# One Minibinder, Mutation by Mutation, on the Ascorbate-Specific PTS EIIA Component

The target is the ascorbate-specific PTS system EIIA component from Gammaproteobacteria.

Target sequence: MITEKHVALNIATDSPQDAICQVGQLMVNNGLVEPSYIEGMLHIYEEFGPYWVLTHGLAMPHARPEDGAIESGFVIMTLEQPLNFGHEEHDPVSIVIGMSATDQNKHIENIQQLTQVLNNKQKINMIMQAKEYPEVIEIMNR

Starting binder sequence: MFMEVLKKFGEFFEYFDPDDWDIYDRLAINLVNALDDEEILKKVKKILSKKPSEITLDDMIEIFKLLGVKVDKKTIEEVYERYIKNVKSR

Predicted structure:
């Protein structure tokens, strides 16, 4: 369930690494992950590149369960300015969704919940333009 | 169609060994990237409509190809051996 604590709007960031750190800190603050998970996400980004950058300006950074997943869930961070993560086809990114999963089933469950947004350009655009967290919560619950 | 395929993919993933996390994560993300590709989704759905015990090594190789996860055949064989062992133990 997404609440006000899981949403950060219009975040200023100047690099992919900073974006990963900020979304990771939001996950830590919500008890989803240990601080070591942030380093896990940075390592995956360095080793495998931005494979989790999707169409329509979304990125879903995540690490492995053993990197420090405590609870399964996700947080939503929108960016003040679009950011290039280095994806050849899908840059730039305006929405960063940090995901935590404790096992394979939970990982798919996260993706299932997010697909209601991922399938709908209108919802994506509304989230990008949201000024207040209740707008994001309402969109996610539709 | 995508949500139906994603559900079947989750049932398939249930039997992946945790040691293969990086591989099934990449398969899952590439499935999301194919959400508008009905041809790929139909082919994946056909394979994943089999019972987990009926998925063959050739089926798994085809899923890797369809979803664009490029690893060598020996890696797929190792993933399959762990997969089918888990299917038979459950």
């Amino acid at each position: 369930m997404i609440t006000e604590k899981h949403v950060a709007l219009n975040i200023a960031t100047d690099s992919p690494q900073d974006a990963i750190c900020q979304v990771g800190q939001l996950m830590v603050n919500n008890g989803l992950v240990e601080p070591s998970y942030i380093e896990g996400m940075l390592h995956i980004y360095e080793e495998f590149g931005p494979y989790w950058v999707l169409t329509h300006g979304l990125a879903m950074p995540h690490a492995r369960p053993e990197d420090g997943a405590i609870e399964s869930g996700f947080v939503i961070m929108t960016l003040e300015q679009p950011l290039n993560f280095g994806h050849e086809e899908h840059d730039p990114v305006s929405i960063v969704i940090g995901m935590s999963a404790t096992d394979q089933n939970k990982h798919i469950e996260n993706i299932q919940q997010l697909t209601q947004v991922l399938n709908n350009k209108q919802k994506i655009n509304m989230i990008m333009q949201a000024k207040e967290y209740p707008e994001v919560i309402e969109i996610m619950n539709r | 169609m995508f949500m139906e395929v994603l559900k079947k993919f989750g049932e398939f993933f249930e039997y992946f060994d945790p040691d293969d996390w990086d591989i099934y994560d990449r398969l899952a993300i590439n499935l999301v990237n194919a959400l508008d590709d009905e041809e790929i989704l139909k082919k994946v759905k056909k394979i994943l409509s089999k019972k987990p015990s009926e998925i063959t090594l050739d089926d798994m190789i085809e899923i890797f190809k369809l979803l664009g996860v490029k690893v060598d055949k020996k890696t797929i064989e190792e993933v399959y051996e762990r997969y089918i062992k888990n299917v038979k133990s459950r």

Every structure and outcome below is computed by a structure prediction model, and none has been tested at the bench.

## 1. I29M

For the I29M mutant, predicted affinity for the target stays level with that of the parent, the best design so far. The starting design therefore remains the parent.

Position 29 lies on the binder's helix 2. The parent's Ile29 sits against the target's Tyr51 and His62. Met29 keeps both and also reaches the target's Trp52 and Ile111. Both side chains are hydrophobic and similar in size, so the swap may simply change too little to matter here.

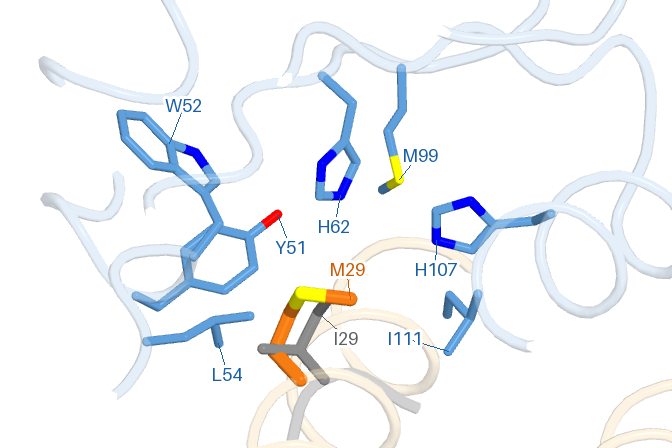
Close-up of I29M, with the old side chain in gray, the new one in orange and target residues, including Tyr51, Trp52, His62 and Ile111, in blue. Throughout, dashed lines are the polar contacts of just the one model drawn; the text follows the consensus of the predictions, so the two can differ.

## 2. F13E with A28L

F13E and A28L together leave the design a stronger binder, by prediction. This double mutant becomes the new parent.

On helix 1, Phe13 touches the target's Gln104 and Ile108, while Glu13 keeps only Gln104. On helix 2, Ala28 just grazes the target's Ile108 and Ile111, while Leu28 rests firmly against both. Elsewhere, the backbone hydrogen bond from the binder's Phe16 to Gln104 disappears. The added hydrophobic contact from Leu28 is a plausible source of the gain, but the two mutations arrive together and this mutant cannot separate them.

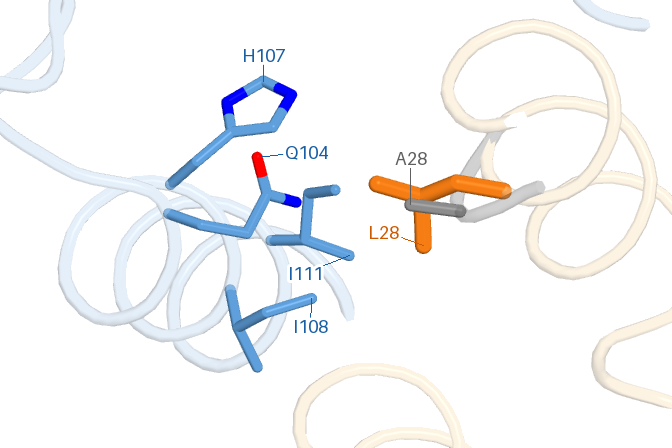
Close-up of A28L beside the target's Gln104, His107, Ile108 and Ile111.

## 3. V32F with L35Q

The likely effect of V32F combined with L35Q is that binding gets weaker, according to the prediction. The parent is unchanged.

Val32, on helix 2, touches the target's Ile111. Phe32 spreads further, over the target's Leu54, Met60, Ile111, Leu114 and Thr115. Leu35, in the loop that follows, covers the target's Leu118 and Asn119, whereas Gln35 only skims Thr115 and Asn119. Position 32 gains contact and position 35 loses it, so the polar glutamine may be the costly half, though the pair does not prove it.

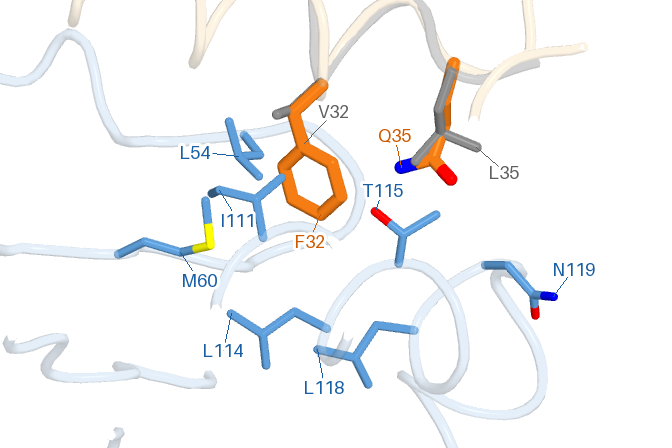
Close-up of V32F and L35Q, with the target's Leu54, Met60, Ile111, Leu114, Thr115, Leu118 and Asn119.

## 4. I29M

I29M, now made in a parent that carries Leu28, gives a gain in predicted affinity. The mutant becomes the new parent.

Ile29 again sits against the target's Tyr51 and His62. Met29 holds both and adds the target's Trp52 and Met60, and the binder's Trp21 picks up the target's Phe48. A long, flexible, hydrophobic side chain plausibly suits this mixed aromatic and methionine surface. The same mutation makes no clear difference in the starting design, so its benefit may depend on the neighboring residues.

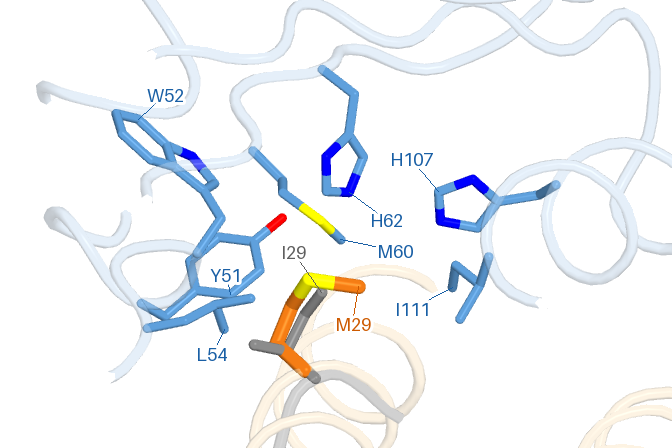
Close-up of I29M in the newer parent, with the target's Tyr51, Trp52, Met60 and His62 among the residues drawn.

## 5. R26I

The sequence containing R26I is predicted to bind the target with unchanged tightness. The parent stays as it is.

Arg26, on helix 2, lies against the target's Tyr51, and Ile26 does the same. Nearby, the binder's Trp21 exchanges contact with the target's Phe48 for contact with Ala63. Arg26 makes no salt bridge with the target, so losing its charge probably costs little.

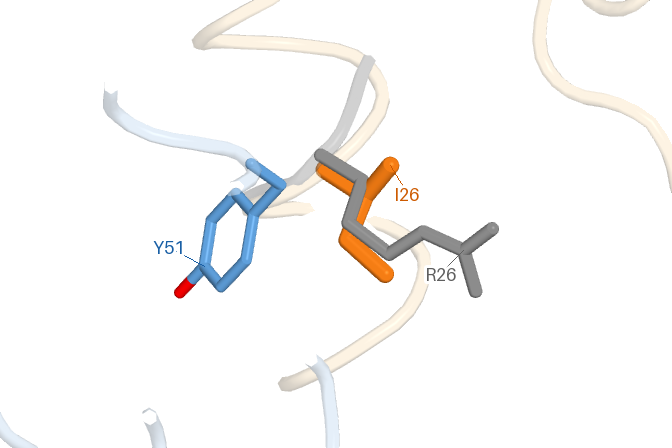
Close-up of R26I against the target's Tyr51.

## 6. E13R

For the E13R mutant, predicted affinity relative to the parent stays level, and the parent is kept.

Position 13 is on helix 1. Glu13 touches the target's Gln104, and so does Arg13, with no other change in contacts. The mutation reverses the charge, yet neither residue forms a salt bridge with the target. The sign of the charge therefore seems to matter little at this spot.

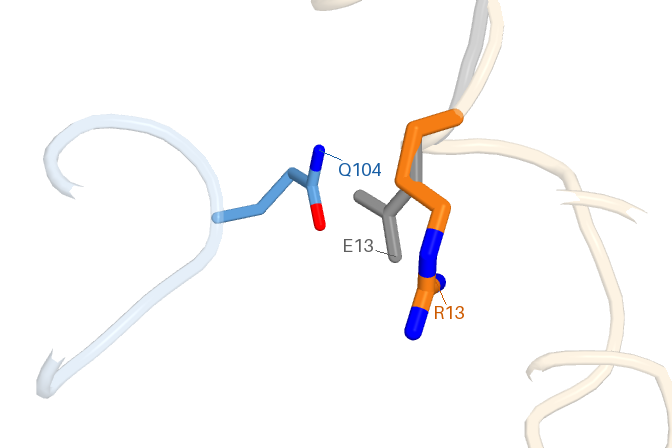
Close-up of E13R next to the target's Gln104.

## 7. N33T

N33T leaves an equally good binder, as far as the prediction can tell. The parent carries on unchanged.

Asn33, on helix 2, rests against the target's Leu54, and its side chain hydrogen-bonds to the backbone of the target's Thr55. Thr33 is shorter and only grazes Leu54, Thr55 and His90, with no hydrogen bond. Since the outcome holds steady, that bond probably contributes modestly in this parent.

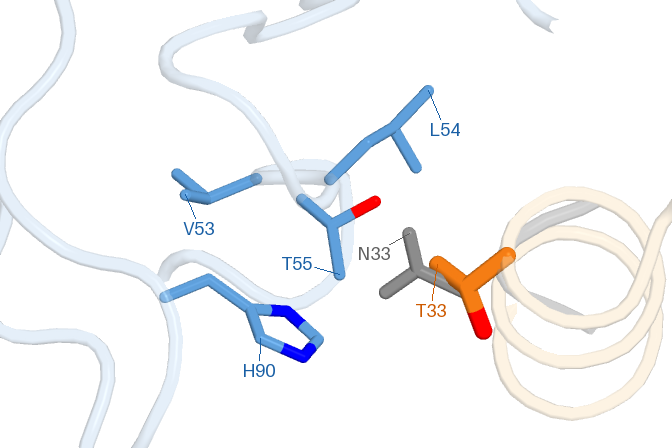
Close-up of N33T, with the target's Val53, Leu54, Thr55 and His90.

## 8. L6Y

The likely effect of L6Y is that binding gets weaker, again by prediction. The parent is retained.

Leu6, on helix 1, nestles against the target's Ile108, Ile111 and Gln112. Tyr6 keeps the two isoleucines, loses Gln112 and gains His107. Around it, the binder's Met3 loses the target's Thr115 and Tyr24 loses Gln104. Tyrosine is larger than leucine and carries a polar hydroxyl, and its bulk may disturb the way helix 1 settles on the target.

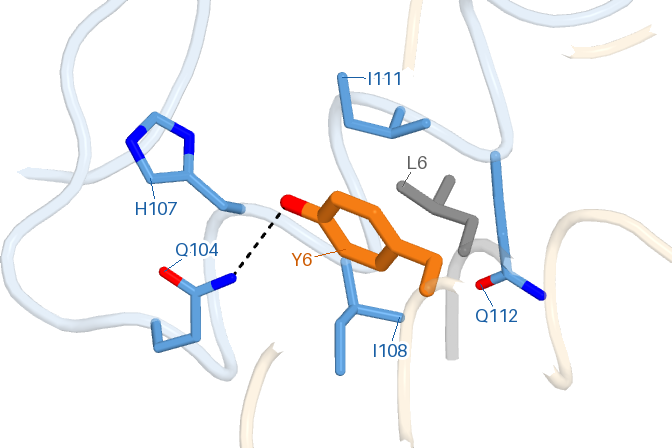
Close-up of L6Y, with the target's Gln104, His107, Ile108, Ile111 and Gln112.

## 9. L6F

L6F brings a loss in predicted affinity, and the parent stays in place.

Phe6 touches the same three target residues as Leu6: Ile108, Ile111 and Gln112. The only contact listed as lost is between the binder's Trp21 and the target's Phe48. The contacts thus explain little of the drop. Phenylalanine has no hydroxyl, so polarity alone cannot account for the poor showing of both aromatic residues here. Their shared bulk is a likelier, though unproven, cause.

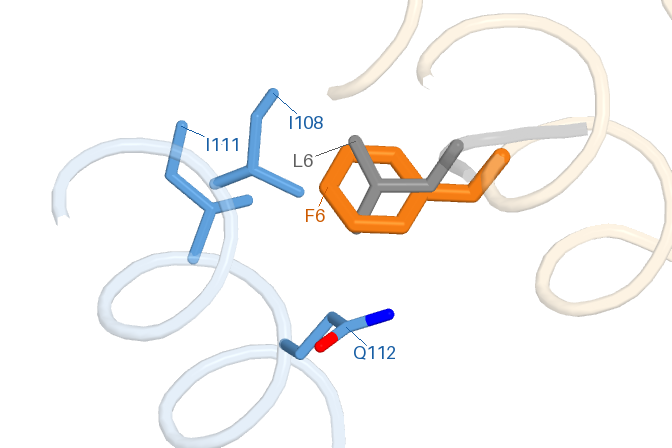
Close-up of L6F against the target's Ile108, Ile111 and Gln112.

## 10. F2L

The sequence containing F2L is predicted to bind the target with unchanged tightness. The parent remains.

Phe2 sits near the start of helix 1 and touches the target's Thr115. Leu2 loses that contact and merely brushes Asn119. The binder's Met3 also lets go of Thr115, but its backbone gains a hydrogen bond to the target's Gln112, while Leu6 loses Ile108. These small gains and losses may roughly cancel.

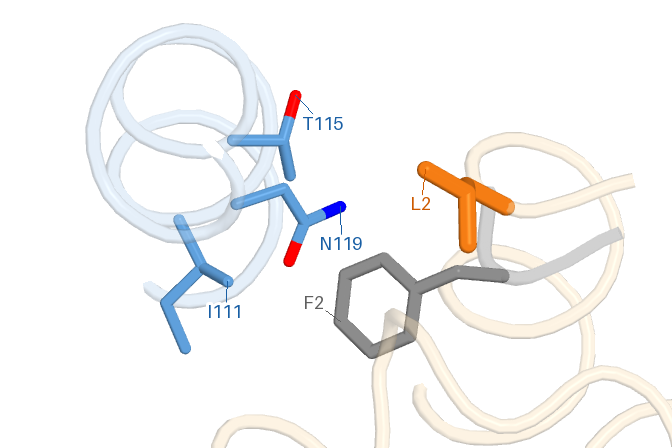
Close-up of F2L, with the target's Ile111, Thr115 and Asn119.

## 11. E13F

For the E13F mutant, predicted affinity for the target rises relative to the parent. It becomes the new parent, with Phe13 back as in the starting design and Leu28 and Met29 still present.

Glu13 touches only the target's Gln104. Phe13 keeps that contact and adds Ile108, and the binder's Phe16 now also meets Gln104. An uncharged aromatic ring is a better match for an isoleucine than a carboxylate is, which may explain the gain. The result also suggests that F13E was not the helpful half of the earlier double mutant.

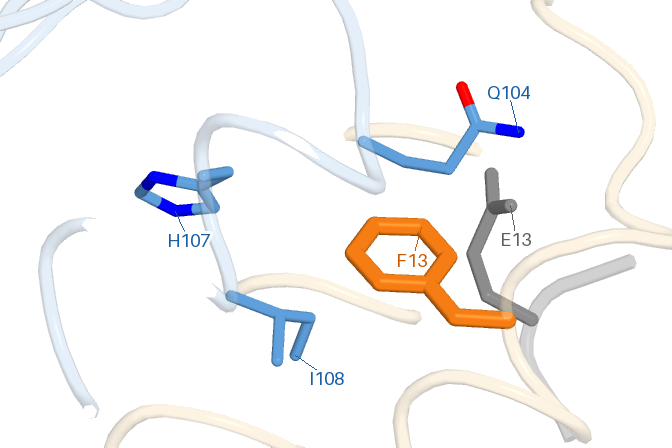
Close-up of E13F beside the target's Gln104, His107 and Ile108.

## 12. V32W

V32W leaves an equally good binder in the model's estimate, so the parent does not change.

Val32 touches the target's Leu54 and Ile111. Trp32 gives up Ile111 but reaches Leu54, Leu58, Met60 and Leu118, and it hydrogen-bonds to the target's Thr115. In exchange, three binder neighbors each lose a contact: Leu28 with Ile111, Met29 with Met60, and Leu35 with Leu118. The large ring appears to take over surface that its neighbors already cover.

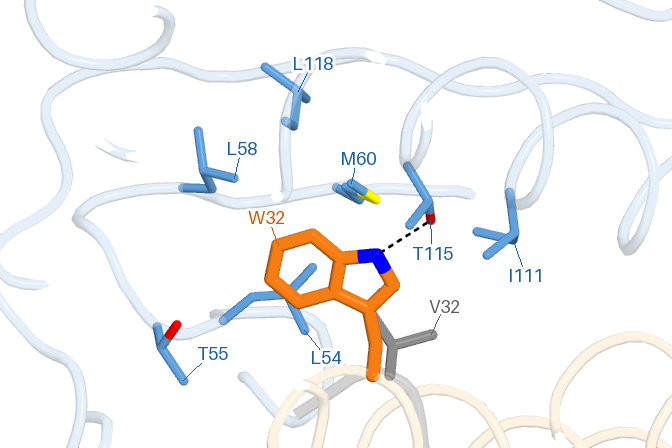
Close-up of V32W, with the target's Leu54, Thr55, Leu58, Met60, Ile111, Thr115 and Leu118.

## 13. F2I with N33M

The likely effect of F2I together with N33M is weaker binding, by prediction. The parent holds.

On helix 1, Phe2 touches the target's Thr115, which Ile2 only grazes. On helix 2, the Asn33 side chain hydrogen-bonds to the backbone of the target's Val53 and Thr55. Met33 cannot do this with its side chain, although it still covers Leu54, Thr55 and His90, and its own backbone bonds to Asn119. Helix 1 also loosens, with Met3, Leu6 and Phe13 each losing a contact. Either mutation could be responsible.

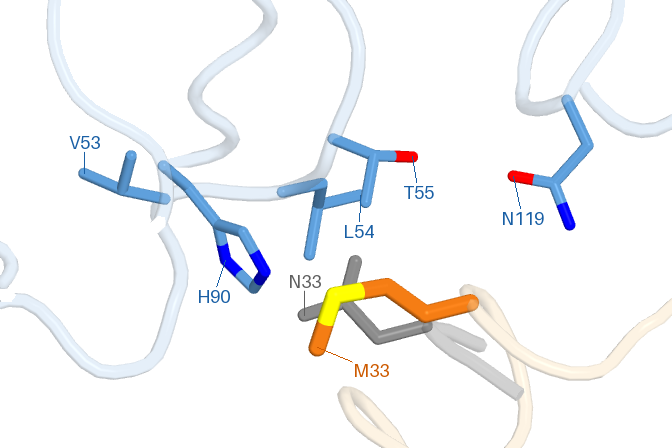
Close-up of N33M, with the target's Val53, Leu54, Thr55, His90 and Asn119.

## 14. M29R

M29R produces a large loss in predicted affinity. The parent is kept.

Met29 lies against the target's Tyr51, Trp52, Met60 and His62. Arg29 keeps Tyr51 and Trp52, and its side chain hydrogen-bonds to the backbone of Tyr51, but Met60 and His62 are lost. Placing a positive charge where a hydrophobic side chain had been is probably expensive, and one new hydrogen bond does not appear to repay it.

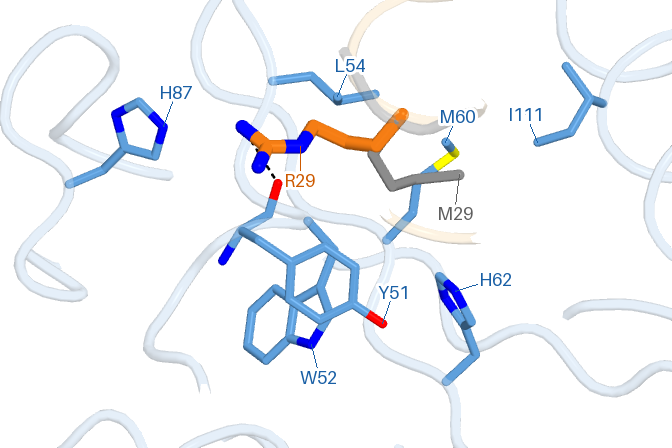
Close-up of M29R, with the target's Tyr51, Trp52, Met60 and His62 among the residues drawn.

## 15. D25E with L28K

The sequence containing D25E and L28K is predicted to bind the target much more loosely. The parent remains the best design.

Both positions are on helix 2. Asp25 hydrogen-bonds to the target's Tyr51, His62 and His107, while the longer Glu25 keeps only the bond to His62. Leu28 covers the target's Ile108 and Ile111. Lys28 loses Ile108 and gains a hydrogen bond to His107. A broken polar network and a charge beside isoleucines could each do harm, and their shares cannot be separated.

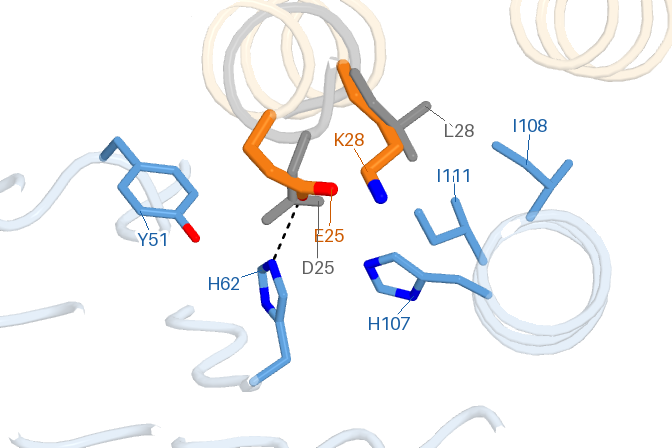
Close-up of D25E and L28K, with the target's Tyr51, His62, His107, Ile108 and Ile111.

## 16. G10L with L35Y

For the mutant with G10L and L35Y, predicted affinity falls relative to the parent, which stays in place.

Gly10, on helix 1, barely meets the target's Asn105 and Ile108, while Leu10 presses on both and on Gln104. In the loop, Leu35 covers the target's Leu118 and Asn119. Tyr35 loses Leu118, though its side chain hydrogen-bonds to the backbone of Asn119. The binder's Phe13 also loses Ile108, perhaps because Leu10 adds bulk to the same helix. The blame cannot be assigned to one mutation.

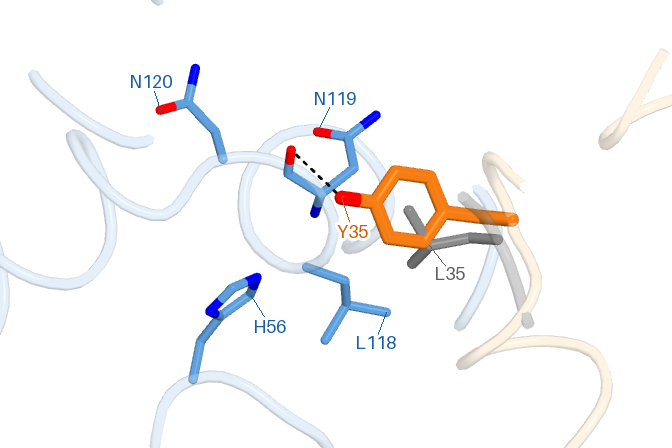
Close-up of L35Y, with the target's His56, Leu118, Asn119 and Asn120.

## The final design

The best design is the E13F mutant. It differs from the start only by A28L and I29M, and its predicted affinity is far better.

Final binder sequence: MFMEVLKKFGEFFEYFDPDDWDIYDRLLMNLVNALDDEEILKKVKKILSKKPSEITLDDMIEIFKLLGVKVDKKTIEEVYERYIKNVKSR

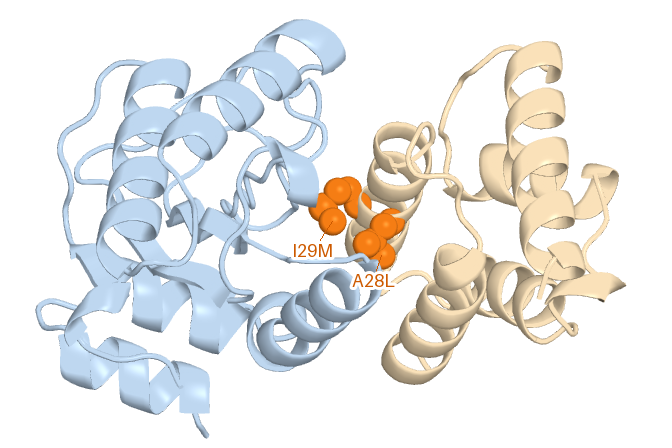
The whole final complex, with the target in pale blue, the binder in pale orange and the side chains that differ from the start as orange spheres.

## What this target wants from a binder

The predictions favor a hydrophobic stripe along two binder helices. On helix 1, position 6 favors leucine over the bulkier tyrosine and phenylalanine, and position 13 favors phenylalanine over glutamate, facing the target's Gln104 and Ile108. Arginine at 13 does no better than glutamate.

On helix 2, leucine at 28 suits the target's Ile108 and Ile111, though its benefit is inferred from a double mutant. Methionine at 29 suits the surface around Tyr51, Trp52, Met60 and His62, while arginine there is strongly disfavored. Asp25 appears valuable for its hydrogen bonds to Tyr51, His62 and His107, but its only replacement came alongside L28K. Trp21 and Asp22, which forms a salt bridge with the target's Arg64, look important from their contacts alone, as neither was varied.

Other positions are more forgiving. Isoleucine at 26, leucine at 2, threonine at 33 and tryptophan at 32 all hold level. Leucine at 35 is a sensible choice to keep, since both mutants that replace it are weaker, but each also carries a second mutation. The main things to avoid are charge in the hydrophobic center of helix 2 and extra bulk at position 6.